# Substitutions at the interface of a nanobody and an archaeal PIN domain

## The target surface

The binder covers a largely helical surface of an archaeal PIN domain-containing protein. One part presents three leucines, a glutamate and a lysine. The other, where helices give way to loops, surrounds a methionine and a phenylalanine with several glutamates.

Target sequence: MEKALYDTNVLIDAVKSGKTLNGYTTVLNIVEFPRALELGLTGITPSLEDYLLAIKISQAMVKKGTPVPAVDAIVAAVAMNRELTLITRDKHFEWIKEEFEELNLQSV

Starting nanobody (VHH) sequence: QVQLVESGGALVQPGGSLRLSCAASGFTLRDVNTRWYRQAPGKEREWVAGMTAFVGEPSYEDSVKGRFTISRDDARNTVYLQMNSLKPEDTAVYYCNVLDRRRYWGQGTQVTVSS

Folding the sequences together gives this model.
């Protein structure tokens, strides 16, 4: 999957299993799990557009009564702004997708 | 109801200028990231320029940098694309785009650059 954006929990699993991944992650995910540097992925630095969309995501999720961590809102925004498929095990992104249908999500 | 309407497309000679407009209704452009895309016949749609919400920071694709300028008029709820030094390869349908809860597109406006 050339258009994949990997969340931290998937990066951890890949390092533990010696699996190779192709595609993207964010610098925030690398900060959470620095060994992700071993995977050779392209690390995206969130842009101002990403932060501004993430604010709208966070506002919507608070209003819905299901607030999400700031990193999750930013990672979702990165995926949406670049039309990447977000690969994750985190249920918070399922809640985001219910409100932001443009999020392409693959739960693993 | 959210609506985006592009206008200003025309036939121009190489080296000419055009200003495209994207008027929004049903939401406030200042509050969202806005982008211009273009699509030439038989080609994939490509990003041209963008402007962030609030602060209005512009960004441009390399081939238009220095020739195109994106701007926003909050009072008119309209984003503009000033296109200078136009080339035949700029020929395309130009679309404005907003991503909020959903992705919204305008109908497009045709720009043709030829002798």
């Amino acid at each position: 999957m050339e258009k994949a954006l990997y969340d931290t929990n998937v990066l951890i699993d890949a390092v533990k299993s010696g699996k190779t991944l192709n595609g993207y992650t964010t610098v925030l995910n690398i900060v959470e799990f620095p060994r992700a540097l071993e995977l050779g992925l392209t690390g995206i630095t969130p842009s101002l557009e990403d932060y501004l969309l993430a604010i709208k995501i966070s506002q919507a999720m608070v209003k819905k009564g299901t607030p999400v961590p700031a990193v999750d809102a930013i990672v979702a925004a990165v995926a949406m702004n670049r039309e990447l498929t977000l690969i994750t095990r985190d249920k918070h992104f399922e809640w985001i997708k219910e409100e932001f249908e443009e999020l392409n999500l693959q739960s693993v | 109801q959210v609506q985006l309407v592009e206008s200003g497309g025309a036939l121009v000679q190489p080296g000419g200028s055009l200003r495209l407009s994207c008027a929004a209704s049903g939401f406030t452009l200042r509050d969202v990231n806005t982008r211009w895309y273009r699509q030439a016949p038989g080609k994939e749609r490509e990003w041209v320029a963008g402007m962030t919400a609030f602060v209005g920071e512009p960004s441009y694709e390399d081939s238009v940098k220095g020739r195109f300028t994106i701007s926003r008029d909050d009072a008119r709820n309209t984003v503009y694309l000033q296109m200078n030094s136009l080339k035949p390869e700029d020929t395309a349908v130009y679309y404005c785009n907003v991503l909020d809860r959903r992705r919204y597109w305008g109908q497009g406006t045709q720009v043709t650059v030829s002798s």

Structures and binding changes alike come from a prediction model and its scoring of the interface, not from laboratory measurement. Numbering runs sequentially along each chain and follows no antibody scheme. Target residues are labelled as such; all other residues, and all substitutions, belong to the binder.

Initially, the binding loop CDR1 meets target Glu49, and CDR2 rests on target Leu48 and Leu52. CDR3 reaches from target Leu53 and Lys56 to the acidic loops. Each trial modifies the baseline, the best design so far, and its substitutions are carried forward only if the variant is superior.

## The acidic loops and target Glu49

Trial 1 combines p.Met51Lys, p.Phe54Tyr, p.Arg101Tyr and p.Arg103His, and is far inferior to the baseline by the score. Arg101 and Arg103 originally form salt bridges with target Glu99 and Glu102, respectively, while Phe54 lies against target Leu52 and Met51 grazes target Glu49. The variant cannot be placed reliably. Losing two arginines beside an acidic surface is a plausible cause, although no substitution is isolated.

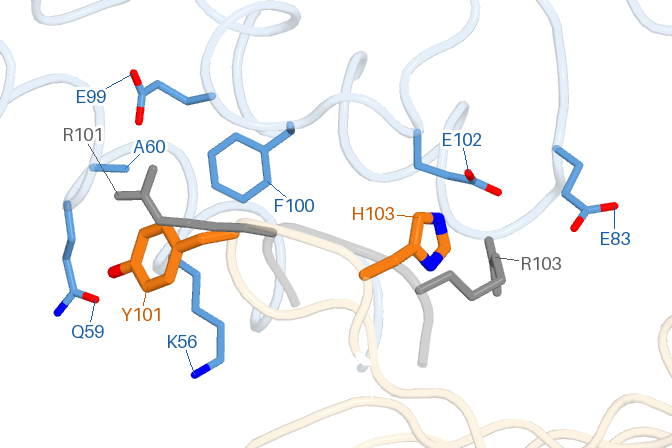
Substitutions p.Arg101Tyr and p.Arg103His near target Glu83, Glu99, Phe100 and Glu102, with old side chains gray, new ones orange and target residues blue. The close-ups each come from a single predicted structure, whose polar contacts are dashed; the discussion ignores those that don't recur across predictions.

Trial 2 makes p.Arg35Asn in CDR1 and scores as inferior. Arg35 forms a salt bridge with target Glu49 and a hydrogen bond to the backbone of target Asn81. The short, neutral asparagine may reach neither, but there is no dependable model of its contacts.

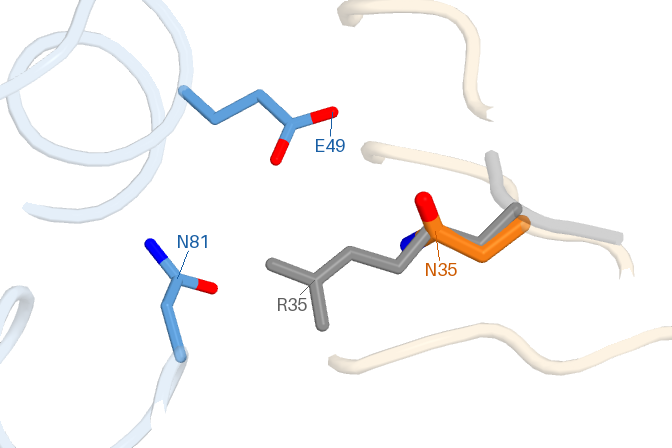
Substitution p.Arg35Asn beside target Glu49 and Asn81.

Trial 3 makes p.Arg35His, which is superior by the score and enters the baseline. His35 replaces both arginine contacts with a hydrogen bond to target Glu49, and Arg103 gains a backbone hydrogen bond with target Glu102. A salt bridge therefore seems unnecessary here, and the imidazole ring may position a donor better than asparagine does.

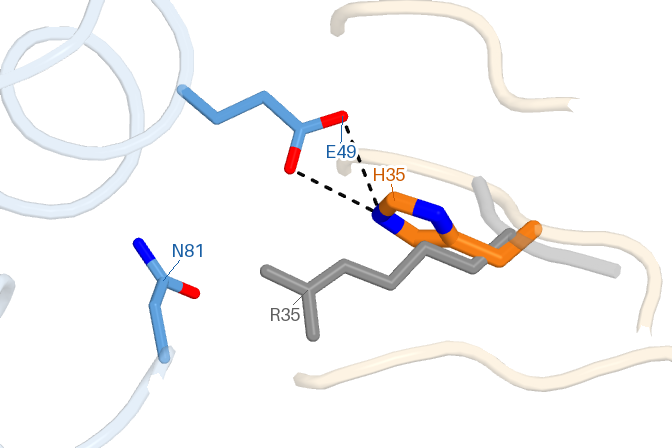
Substitution p.Arg35His beside target Glu49 and Asn81.

In trial 4, p.Arg101Lys, p.Arg102Asp and p.Arg103Tyr give a markedly inferior score. Together, these CDR3 arginines pair with target Glu83, Glu99, Glu101 and Glu102. No credible binding arrangement emerges for the variant, perhaps because it removes positive charge and brings a carboxylate toward the glutamates.

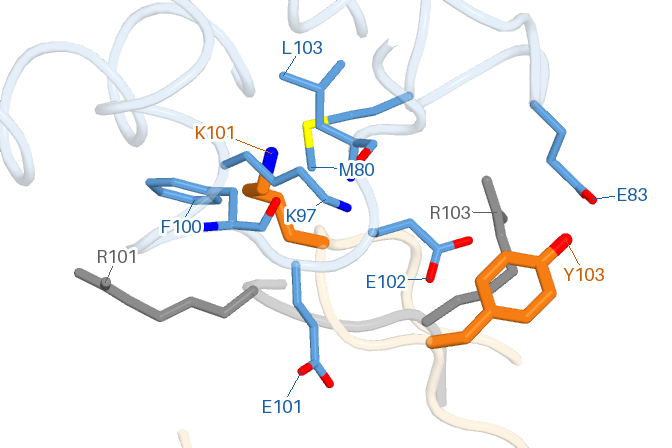
Substitutions p.Arg103Tyr and p.Arg101Lys, overlaid on the earlier pose, with target Glu83, Phe100, Glu101 and Glu102.

Trial 5 introduces p.Val32Met, p.Asn33Asp and p.Arg102Pro, and is inferior by a wide margin. In the baseline, Val32 skims target Lys56, Asn33 hydrogen-bonds to the backbone of target Glu49, and Arg102 pairs with target Glu101. The new contacts are uncertain. Aspartate could repel target Glu49, while proline removes a charge and may distort CDR3.

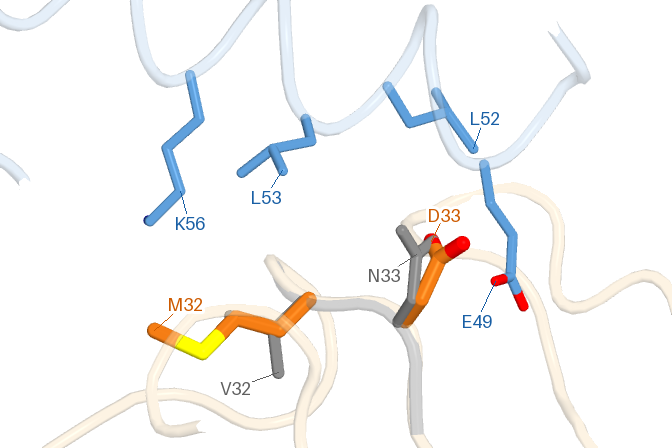
Substitutions p.Asn33Asp and p.Val32Met, overlaid on the earlier pose, with target Glu49, Leu52, Leu53 and Lys56.

## The leucine patch and target Phe100

Trial 6 combines p.Phe54Trp, p.Val55Trp and p.Arg101Asn; the variant is far superior by the score and becomes the baseline. Where Phe54 and Val55 only brush the surface, Trp54 packs against target Leu52 and Trp55 against target Leu48 and Leu52. Asn101 gives up the arginine's interactions with target Glu99, but still rests on target Phe100 and keeps backbone-to-backbone hydrogen bonds with target Glu101 and Glu102. Burial of leucines under broad indole rings may explain the gain, though the three contributions cannot be separated.

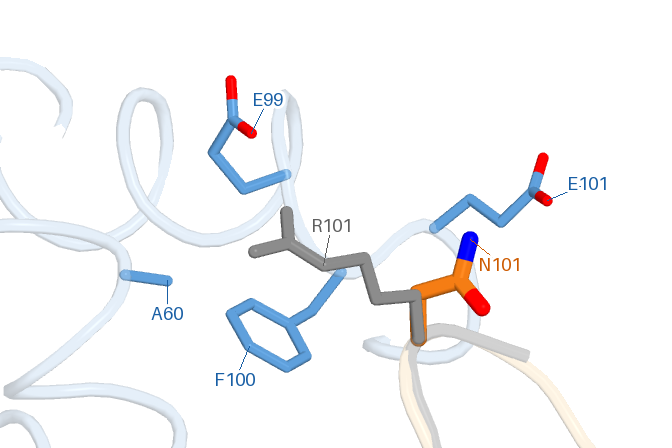
Substitution p.Arg101Asn with target Ala60, Glu99, Phe100 and Glu101.

With p.Asp31Glu, p.Trp55Val, p.Pro58Lys and p.Asn101Tyr, trial 7 is much inferior. Val55 loses the tryptophan's leucine contacts. Tyr101 touches target Ala60 and Phe100 but lacks the asparagine's backbone hydrogen bonds, and Arg103 loses its backbone bond with target Glu102. Position 31 still only grazes target Lys56, and position 58 makes no stable contact either way, so the changes at 55 and 101 are the likelier causes.

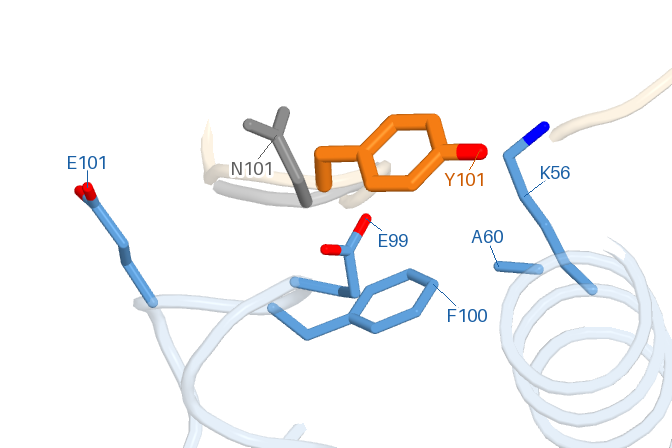
Substitution p.Asn101Tyr with target Lys56, Ala60, Glu99, Phe100 and Glu101.

Trial 8 applies p.Asp31Ile, p.Glu57Asp, p.Leu99Met and p.Asn101Trp, and the score rates it far inferior. Baseline Leu99 nestles among target Leu53, Met80, Asn81 and Glu102, and Glu57 leans on target Leu48. The variant's placement is unresolved. Reshaping position 99 while enlarging 101 could disturb the seating of CDR3, but the other substitutions may also contribute.

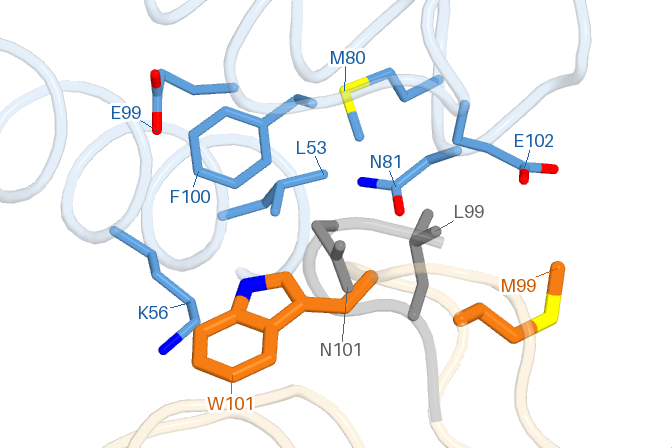
Substitutions p.Asn101Trp and p.Leu99Met, overlaid on the earlier pose, with target Leu53, Met80, Phe100 and Glu102.

## Target Lys56 and the region around target Met80

Trial 9 tests p.Val32Tyr alone and proves greatly inferior. Val32 lies against target Lys56 in this baseline, and the tyrosine variant yields no trustworthy pose. The larger ring may be hard to accommodate among its present neighbors, but the contacts do not establish a cause.

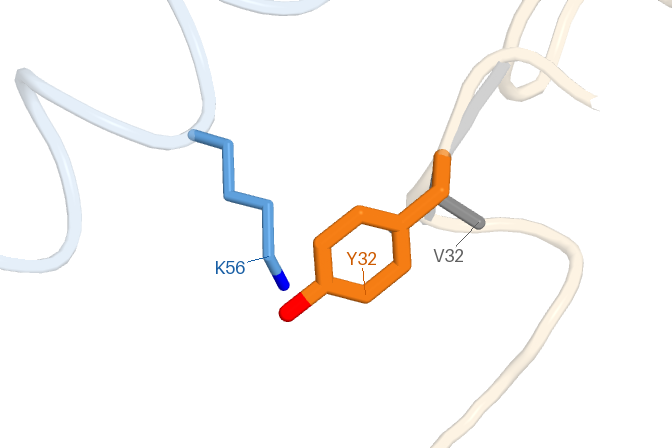
Substitution p.Val32Tyr, overlaid on the earlier pose, beside target Lys56.

In trial 10, p.Val32Ile, p.Leu99Phe, p.Arg102Gln and p.Arg103Met are together far inferior by the score. Neutral replacements cannot keep the arginines' salt bridges with target Glu83, Glu101 and Glu102, and phenylalanine may crowd the site that Leu99 fills. Without a reliable complex, either explanation remains an inference.

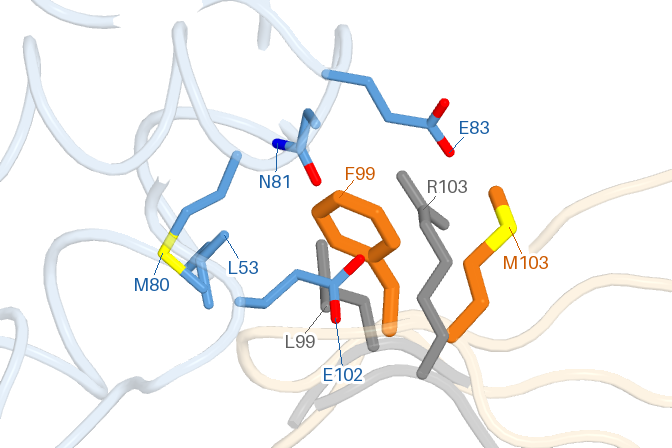
Substitutions p.Leu99Phe and p.Arg103Met, overlaid on the earlier pose, with target Leu53, Met80, Glu83 and Glu102.

Trial 11 makes only p.Arg103Ile, with a sharply inferior result. Arg103 hydrogen-bonds to the backbone of target Met80 and Asn81 and forms salt bridges with target Glu83 and Glu102. An isoleucine side chain offers neither donors nor charge, and the predicted pose becomes uncertain, suggesting that this arginine anchors the interface.

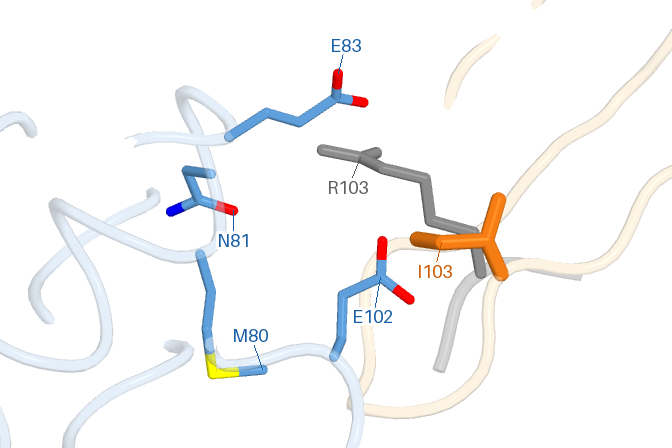
Substitution p.Arg103Ile, overlaid on the earlier pose, with target Met80, Asn81, Glu83 and Glu102.

Trial 12 joins p.Asp31Glu, p.Val32Tyr, p.Thr34Val and p.Asp100Val; it is superior by the score, and all four are retained. The salt bridge with target Lys56 passes from Asp100 to the lengthened side chain of Glu31, and Tyr32 packs against the same lysine. Val100 only skims target Phe100, and position 34 still has no stable target contact. The gain comes despite Trp55 losing target Leu48 and Leu99 losing target Asn81. Since p.Val32Tyr alone is far inferior, its effect appears to depend on the accompanying substitutions.

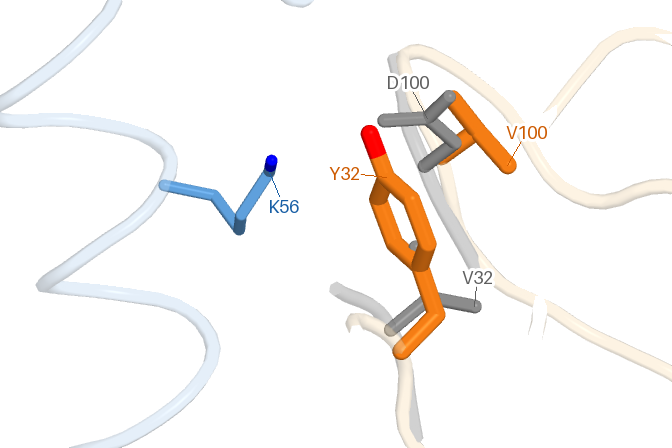
Substitutions p.Asp100Val and p.Val32Tyr around target Lys56.

Trial 13, comprising p.Tyr32Ser, p.Thr52Lys and p.Val100Thr, is inferior by a large margin. Ser32 scarcely reaches target Lys56, and the Glu31 salt bridge disappears. Lys52 adds target Leu52 to the threonine's contacts, but Ala53 loses that leucine and Glu57 loses target Leu48. Thr100 makes only glancing contacts, while Leu99 regains target Asn81. The losses along the helix seem to outweigh these additions.

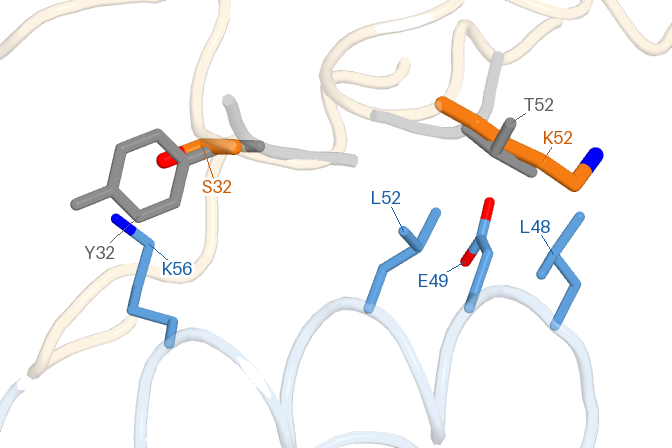
Substitutions p.Thr52Lys and p.Tyr32Ser with target Leu48, Glu49, Leu52 and Lys56.

For p.Glu31Leu, p.Ala53Pro and p.Arg103Glu in trial 14, the score is far inferior. Leucine cannot form a salt bridge with target Lys56, proline may alter CDR2 where Ala53 meets target Leu52, and glutamate reverses the charge facing target Glu83 and Glu102. Any of these could explain why no dependable pose is found.

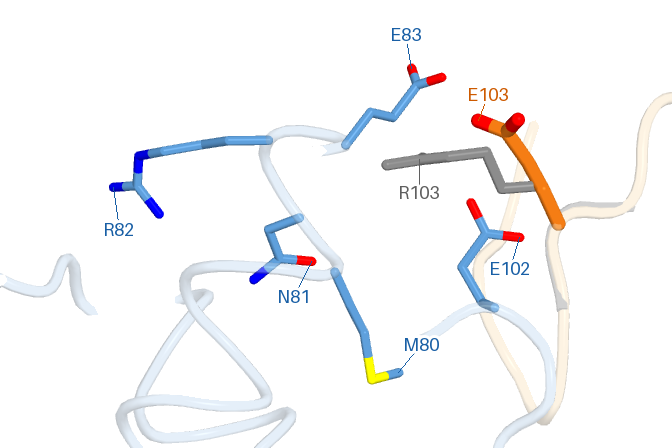
Substitution p.Arg103Glu, overlaid on the earlier pose, with target Met80, Asn81, Glu83 and Glu102.

Trial 15 tests p.Arg103His and is strongly inferior. His103 keeps packing and a hydrogen bond with target Glu102, but loses both salt bridges and the bonds to the backbone of target Met80 and Asn81. Leu99 also parts from target Leu53. A shorter, mostly neutral donor apparently cannot replace arginine's reach and charge here.

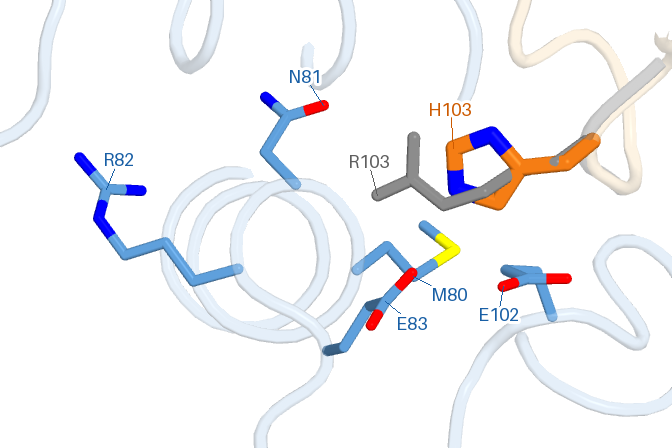
Substitution p.Arg103His with target Met80, Asn81, Arg82, Glu83 and Glu102.

## The helical face and the adjacent loop

Trial 16 brings together p.Tyr32Arg, p.Asn33Lys and p.Leu99Ile, scoring as far inferior. Arginine puts a positive charge where Tyr32 meets target Lys56, and lysine replaces the asparagine bonded to target Glu49. Isoleucine may fit less well than leucine against target Leu53 and Met80. The modelled complex is too uncertain to distinguish these effects.

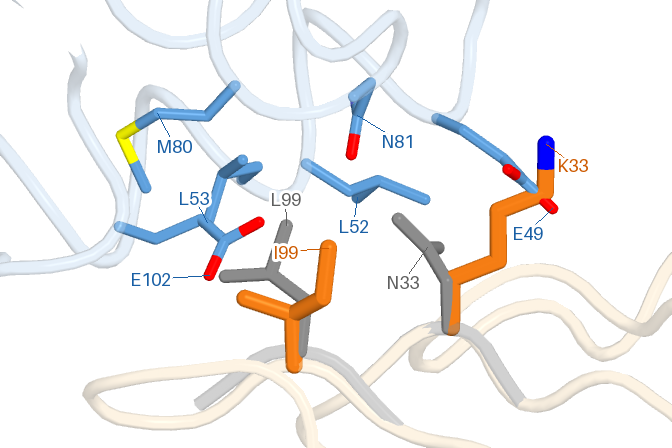
Substitutions p.Leu99Ile and p.Asn33Lys, overlaid on the earlier pose, with target Glu49, Leu53, Met80 and Glu102.

In trial 17, p.Asn101Val alone is markedly inferior by the score. Asn101 rests on target Phe100 and pairs its backbone with target Glu101 and Glu102, whereas the variant has no secure placement. Both arginine and asparagine support that pairing, so valine's branching next to the main chain may disfavor the required loop shape.

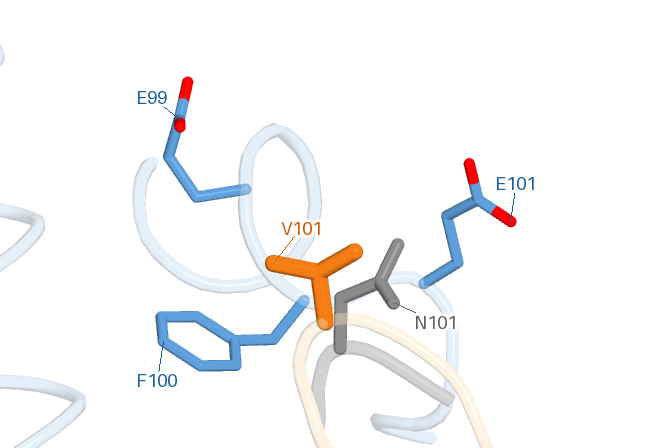
Substitution p.Asn101Val with target Glu99, Phe100 and Glu101.

Trial 18 isolates p.Asn33Lys, which is much inferior to the baseline. Asn33 packs against target Glu49 and hydrogen-bonds to its backbone. Although lysine complements that glutamate's charge, no convincing complex results, suggesting that the site suits a compact amide better than a long cation.

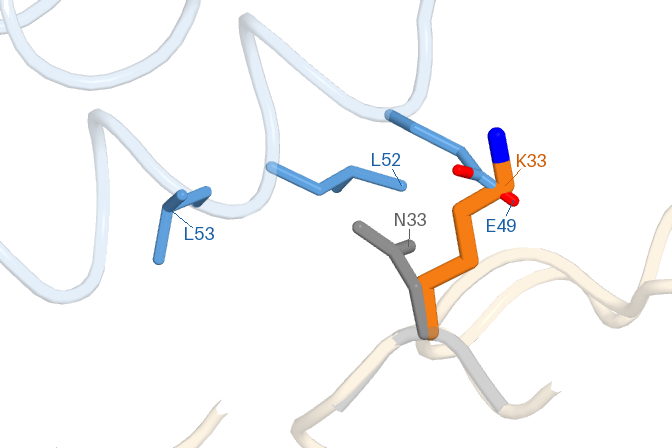
Substitution p.Asn33Lys, overlaid on the earlier pose, with target Glu49, Leu52 and Leu53.

Trial 19 combines p.Tyr32Phe, p.Thr52Ser, p.Ala53Ser and p.Val100Tyr, and is far inferior by the score. Phe32 preserves packing with target Lys56, but Ser52 loses target Glu49 and Ser53 only brushes target Leu52. Tyr100 merely grazes target Met80 and Phe100, while Leu99 loses target Leu53. Several small packing losses may add up.

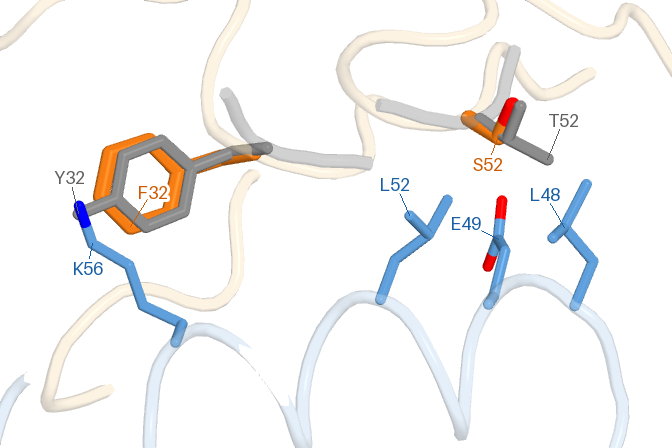
Substitutions p.Thr52Ser and p.Tyr32Phe with target Leu48, Glu49, Leu52 and Lys56.

## The whole interface

The best design overall is that of trial 12, which is far superior to the start by the score and has a confidently predicted interface. It carries p.Asp31Glu, p.Val32Tyr, p.Thr34Val, p.Arg35His, p.Phe54Trp, p.Val55Trp, p.Asp100Val and p.Arg101Asn.

Final sequence: QVQLVESGGALVQPGGSLRLSCAASGFTLREYNVHWYRQAPGKEREWVAGMTAWWGEPSYEDSVKGRFTISRDDARNTVYLQMNSLKPEDTAVYYCNVLVNRRYWGQGTQVTVSS

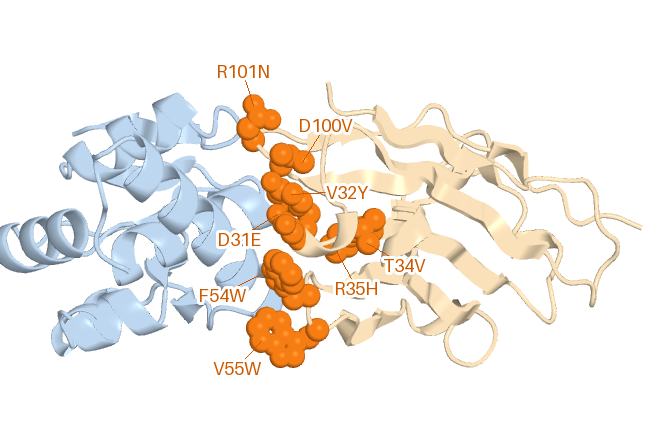
The final complex, with the target pale blue, the binder pale orange and side chains that differ from the start as orange spheres.

At the acidic loops, the predictions favor long, positive side chains. Arg103 has the clearest support, linking target Glu83 and Glu102 with nearby backbone. Arg102 pairs with target Glu101, although it is replaced only in combinations. Beside them, the preferred arrangement has Leu99 against target Leu53 and Met80, and a residue at 101, such as asparagine, that preserves backbone pairing.

Along the helix, the predictions favor compact hydrogen-bond donors, Asn33 and His35, at target Glu49. Thr52, Ala53, Trp55 and Glu57 cover target Leu48 and Leu52, and large aromatics at 54 and 55 accompany the greatest gain. Glu31 and Tyr32 engage target Lys56, and are favored as a set with Val34 and Val100.

The single substitutions argue against isoleucine or histidine at 103, valine at 101, lysine at 33, asparagine at 35 and tyrosine at 32 on its own. Less directly, the combinations argue against adding acidic residues opposite the target's glutamates and against thinning the packing over its leucines.